Engineer: A tryptophan on a helix, beside an exposed strand, marks this site on a siderophore-interacting protein from Actinomycetes.

The target is: MELRVFDHGDGPGARWAREARAGDVVHLMKPQGDFVCRPSGYHLFAGDETASVAFGAMIRGLAGDAPVHTVVEVDTEHEQLPLPGGTVWLHRRGRPAARSGELVAAVAALDLPDRPGTAYLAGEAGTVQMICSHLVRDRGWNRRDVLTKPFWAPGKTGMD

The starting minibinder is: GVTDLRLTLLNADPPIAAEFLVIEAEPDDDDDDETTLFLTALNFPPDFPFDDSLTATIIDATPDAIRLRDAAGNEFRLTIVDR

A model of the two together, with the target as the first chain:
Amino acid sequence: MELRVFDHGDGPGARWAREARAGDVVHLMKPQGDFVCRPSGYHLFAGDETASVAFGAMIRGLAGDAPVHTVVEVDTEHEQLPLPGGTVWLHRRGRPAARSGELVAAVAALDLPDRPGTAYLAGEAGTVQMICSHLVRDRGWNRRDVLTKPFWAPGKTGMD
Amino acid sequence: GVTDLRLTLLNADPPIAAEFLVIEAEPDDDDDDETTLFLTALNFPPDFPFDDSLTATIIDATPDAIRLRDAAGNEFRLTIVDR
């Protein structure tokens, strides 16, 4: 792993760190509860092939009739795992799997209600962060309605 | 890029560290000098004093590191880990 100074990092952690001053208070919050479905007006599942088994189990466990939006990126059609309901499948076809702008763009293109739902984001850590940032910053979602489970990142293994 | 943070508990002998990614930072509604960082729980040792949350005061902030202290007197050093 490489260490970099705060003034060169991206994302909300690095931005906060650059503005931090002595005397400020910080609250560090781990994800609340397990990565499980919650009651919601609608549900959004987004991730890559590492998330497909988990998404299938979660969708099958949903109670009620709330709409489900699912977007999954895989390399080719051969990695598709059939999921309940409709899934928007994206295919990398050898393009990089990390920091997927295509997956973020597909989520951004969804015709979602103006009122937030609940999102379940899983897969590559950088991509998960980018999708979460879109939902919170661009669509105005409450961060507590976005559940995340990063399964991998480039150069790191064994992530929770 | 994605920026990981490393939080090192300086009170421990030997020091122990956790690593995580900040998904979002939210200032408190009532107070600009308080911020909540929402994390992905990437790599936390079992002995780390961090169950669901940690509240700490910044005692020093430099471009390289932030020093933190919680109410129990634990001291931490927060640094960036690039991937």

Analyst: All structures and outcomes here come from computation, not experiment.

Engineer: Do R6L and L39R give the target a stronger partner? Binder Arg6 has no steady contact, while Leu39 packs and backbone-pairs with target Met29.

Analyst: No, a weaker one is predicted. Leu6 stays unengaged and the pose shifts. Arg39 trades Met29 for target Lys30, possibly an awkward pairing of positive charges.

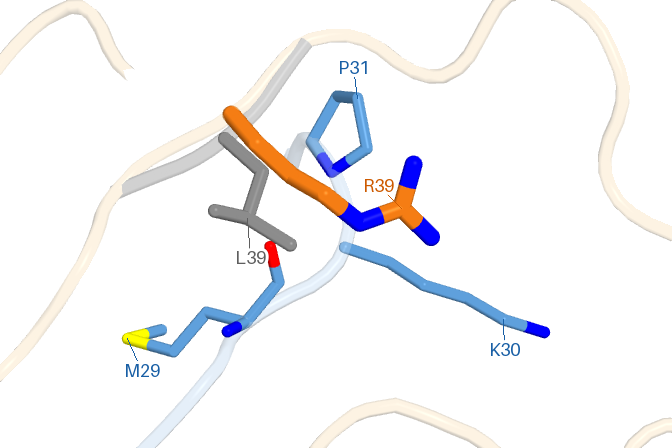
L39R near target Met29, Lys30 and Pro31, with the old side chain gray, the new orange and the target blue. The close-ups each come from a single predicted structure, whose polar contacts are dashed; the text goes by what most predictions agree on, which may be fewer bonds.

Engineer: Should we expect improvement from E34P, L37E and D52T? Binder Glu34 hydrogen-bonds to target His27, Leu37 touches Trp16, Val26 and Leu28, and Asp52 backbone-pairs with Lys30.

Analyst: No, expect a decline, with no reliable pose. Charge in that hydrophobic patch is one suspect, proline in a strand another.

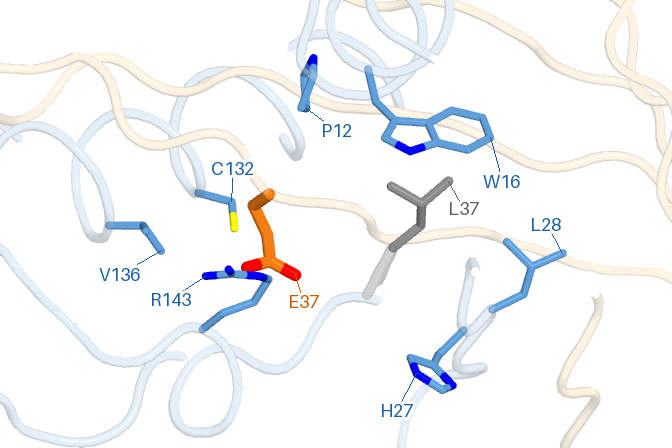
L37E near target Trp16, His27 and Leu28.

Engineer: Binder Thr36 rests on target His27 and Met29. True or false: T36P would favor binding.

Analyst: False; it is predicted to disfavor binding heavily, leaving no dependable pose. Proline lacks a backbone NH and probably distorts the strand that pairs with the target.

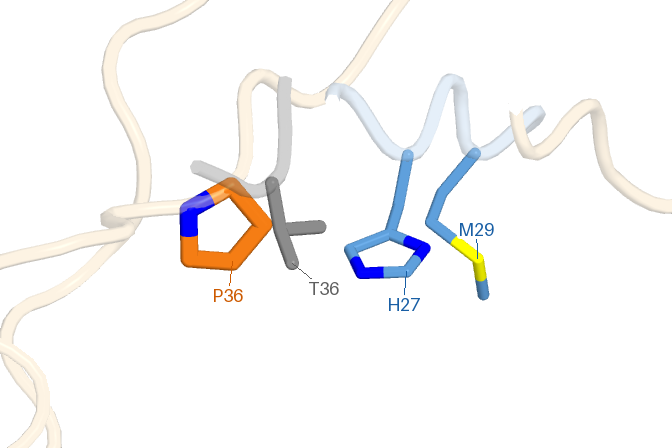
T36P beside target His27 and Met29.

Engineer: Binder Leu68 grazes target Val26. Does L68T weaken binding?

Analyst: Yes, in the prediction. Thr68 still grazes Val26, but binder Ile66 and Ile80 lose target Phe6. Leucine may support the surrounding packing.

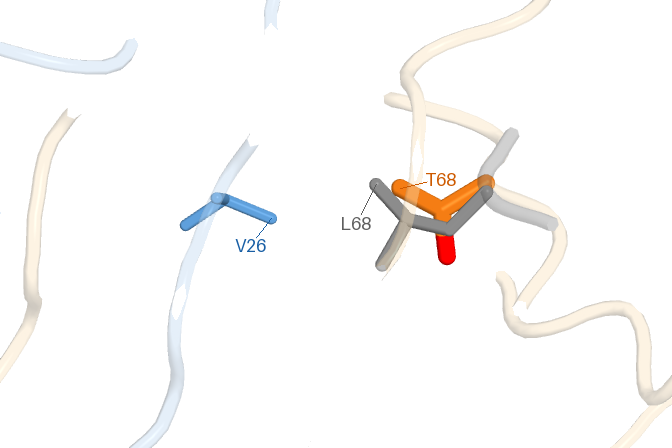
L68T beside target Val26.

Engineer: What are A56I and A61G likely to do? Binder Ala56 backbone-pairs with target Val26, and Ala61 brushes Ala20.

Analyst: Likely diminish binding. Ile56 adds packing on Val26 and Gly61 has no steady contact, while binder Ile66 loses target Phe6 and Trp16. Added bulk or flexibility may unsettle the neighbors.

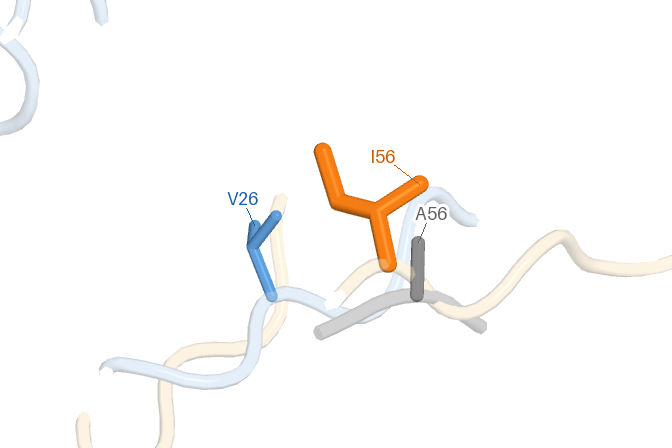
A56I beside target Val26.

Engineer: Should the F38Q, L54M, V81G variant bind worse? Binder Phe38 touches target Met29 and Arg143, Leu54 packs and pairs with Leu28, and Val81 has no steady partner.

Analyst: Yes, it should be worse. Met54 keeps Leu28 and Gly81 stays unengaged, but Gln38 retains only Met29. Lost aromatic packing or a floppier strand could be responsible.

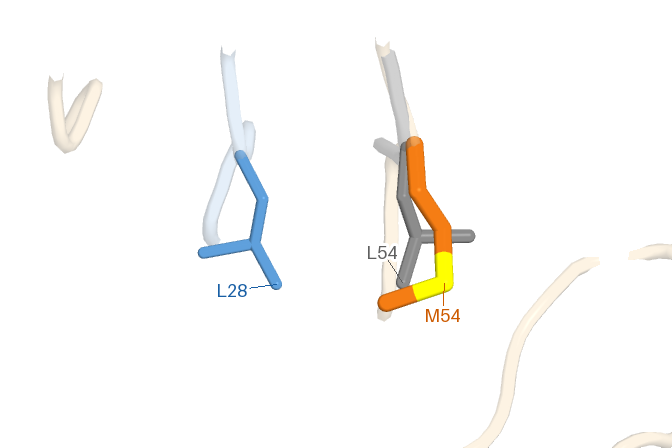
L54M beside target Leu28.

Engineer: Does L68Y, replacing the leucine that grazes target Val26, make a stronger partner?

Analyst: No, a far weaker one is predicted, with no trustworthy pose. As threonine also loses, this position seems to suit a medium-sized hydrophobic side chain.

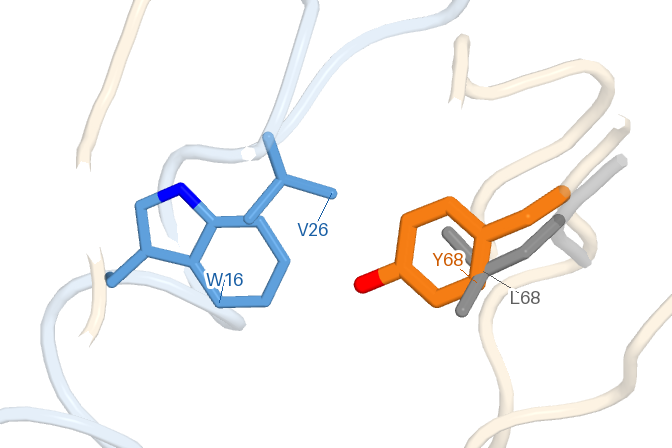
L68Y near target Trp16 and Val26.

Engineer: Should we expect improvement from T36P with I66A and I80R? Binder Thr36 touches target His27 and Met29; both isoleucines touch Phe6, and Ile66 also Trp16 and Ala17.

Analyst: No, expect a steep decline and no settled pose. T36P does that alone, so the other replacements cannot be judged.

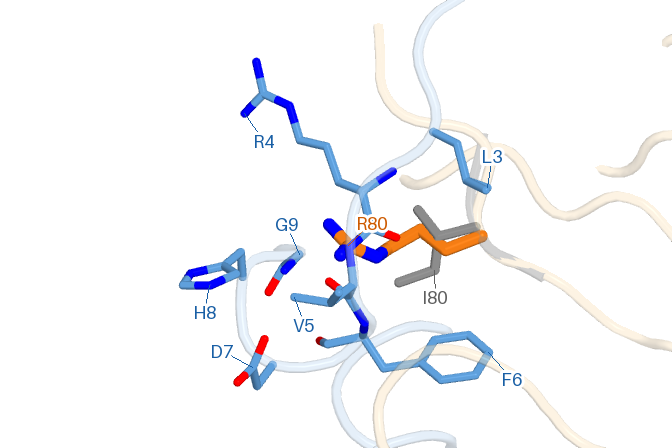
I80R near target Phe6 and its neighbors.

Engineer: Binder Ile23 packs against target Cys132 and Thr148. True or false: I23D would favor binding.

Analyst: True, by a large predicted margin, and this becomes the baseline. Asp23 only skims target Pro12 and Pro31, but the pose shifts, bringing binder Asp4 onto target Val53 and Glu19 onto Ala57. The gain probably comes from that repositioning.

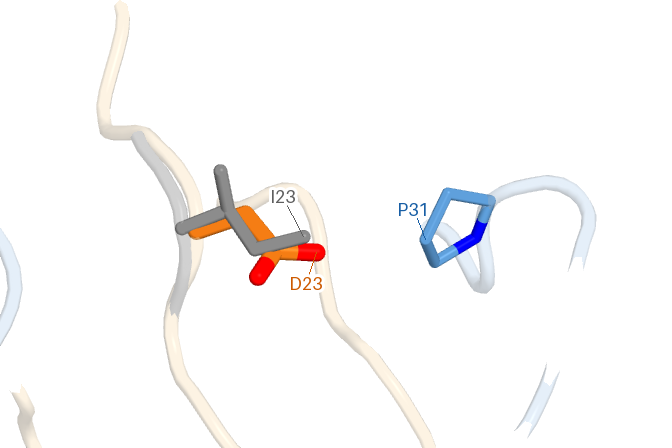
I23D near target Pro31.

Engineer: Do T3H, D33N and A41V weaken binding? Binder Thr3 brushes target Gly11 and Ala14, Asp33 sits by Asp24 and backbone-pairs with Val25, and Ala41 touches Asp34 and pairs with Phe35.

Analyst: Yes, greatly, as modelled. His3 grazes target His8, Asn33 keeps its contacts, and Val41 moves to Lys30, losing its backbone bond. The new Val53 and Ala57 contacts vanish, so the shifted fit may be disrupted.

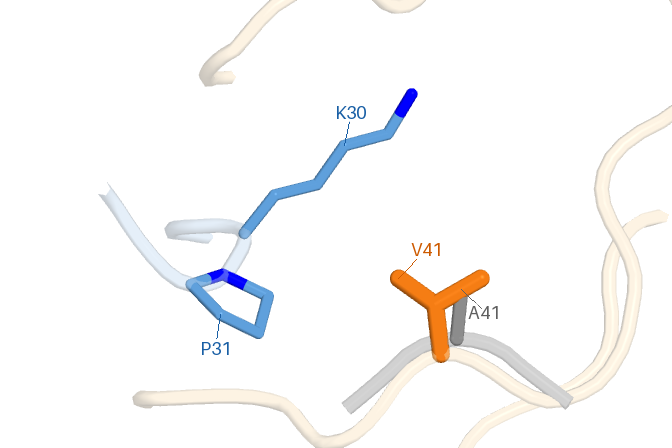
A41V near target Lys30 and Pro31.

Engineer: What are D4F and E19V likely to do? Binder Asp4 touches target Val53, while Glu19 touches Ala57 and forms a salt bridge with Arg60.

Analyst: Likely enhance binding greatly, making this the baseline. Phe4 covers target Val53, Ala54 and Phe151; Val19 keeps Ala57 without the bridge. A ring plausibly suits that nonpolar patch better than a charge, though neither replacement is tested alone.

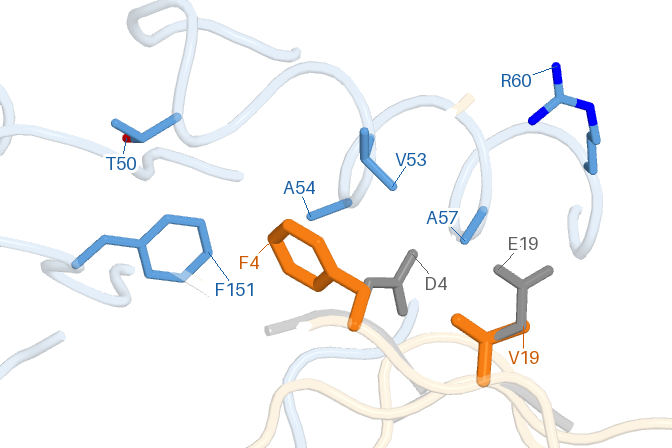
D4F and E19V near target Val53, Ala54, Ala57, Arg60 and Phe151.

Engineer: Should the D33P, L39E variant bind worse? Binder Asp33 backbone-pairs with target Val25; Leu39 pairs with Met29 and packs on Leu28.

Analyst: Yes, it should be much worse. Neither new residue holds a steady contact. Proline and a charge on a hydrophobic surface probably loosen the pairing at both ends.

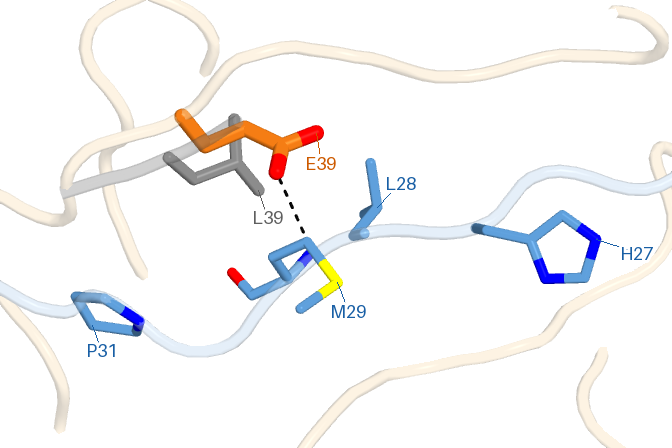
L39E near target Leu28, Met29 and Pro31.

Engineer: Binder Leu21 lies against target Lys149 and Phe151. Does L21R make a stronger partner?

Analyst: No, a much weaker one is predicted, without a credible pose. Arginine probably sacrifices hydrophobic packing and repels Lys149.

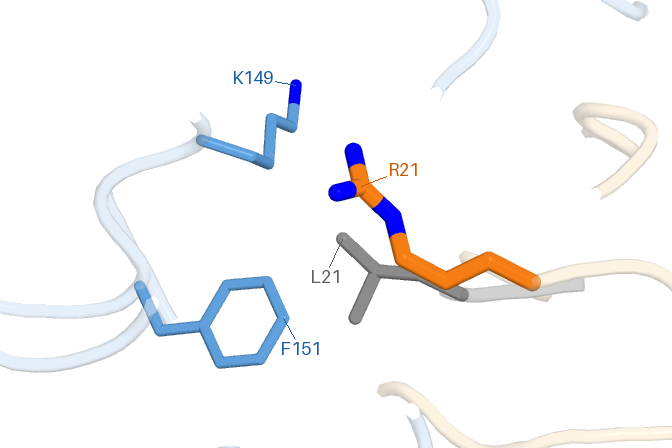
L21R beside target Lys149 and Phe151.

Engineer: Should we expect improvement from F4R, T35L and L54V? Binder Phe4 covers target Val53, Ala54 and Phe151, Thr35 touches Trp16 and pairs with Val25 and His27, and Leu54 packs and pairs with Leu28.

Analyst: No, expect a sharp decline, with no convincing pose. Charge on the nonpolar patch is a plausible cause, but the replacements cannot be separated.

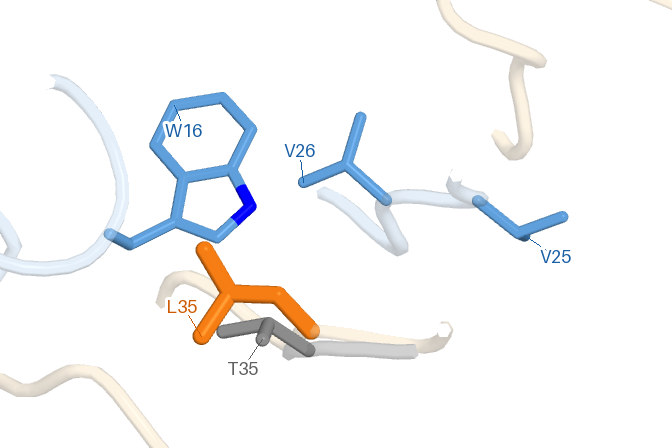
T35L near target Trp16, Val25 and Val26.

Engineer: True or false: V19E, D33N and T35V would favor binding. Binder Val19 touches target Ala57, Asp33 lies against Asp24, and Thr35 against Trp16.

Analyst: True, the prediction improves, and this becomes the baseline. Glu19 restores the bridge to target Arg60, Asn33 removes a negative charge beside Asp24, and Val35 packs on Trp16 and Val26. Any could contribute, although D33N also appears in a losing variant.

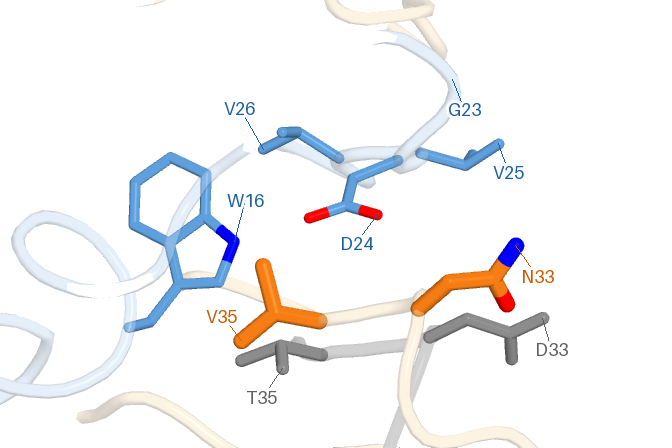
T35V and D33N near target Trp16, Asp24, Val25 and Val26.

Engineer: Do V2I, E34S and D82N weaken binding? Binder Val2 touches target Phe151, Glu34 contacts Val25 and His27, and Asp82 hydrogen-bonds to the backbone of Gly9, Asp10 and Gly11.

Analyst: No, predicted binding is essentially unchanged, so the baseline stays. Ile2 adds target Thr50, and Ser34 keeps only His27. Asn82 avoids repulsion from Asp10 but bonds only to Gly11. Gains and losses may cancel.

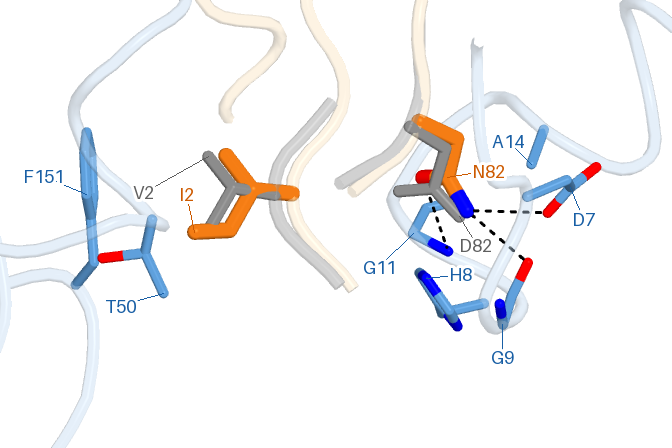
D82N and V2I near target Gly9, Gly11, Thr50 and Phe151.

Engineer: Which design is best overall?

Analyst: The one carrying D4F, I23D, D33N and T35V, predicted to bind far better than the start: GVTFLRLTLLNADPPIAAEFLVDEAEPDDDDDNEVTLFLTALNFPPDFPFDDSLTATIIDATPDAIRLRDAAGNEFRLTIVDR

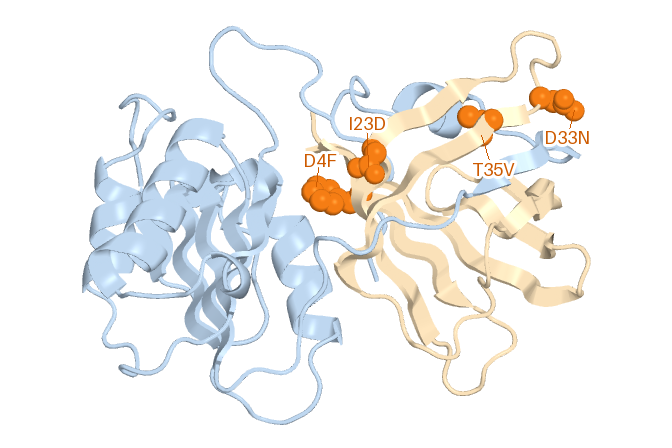
The final complex, with the target pale blue, the binder pale orange and changed side chains as orange spheres.

Engineer: What does this target want from a binder?

Analyst: The predictions favor backbone pairing along target Gly23 to Gln32, supplied by binder residues 33 to 41 and 52 to 58. They favor hydrophobic side chains at binder 35, 37, 39 and 54, over target Trp16, Val26 and Leu28, with leucine at 68 nearby.

Elsewhere on the binder, they favor aspartate over isoleucine at 23 and leucine at 21 against target Lys149 and Phe151. With less certainty, they favor an aromatic at 4 on target Val53 and Ala54, glutamate at 19 facing Arg60, and a neutral residue at 33 beside Asp24. They disfavor proline in the pairing strand, charges on the hydrophobic patches, and either threonine or tyrosine at 68.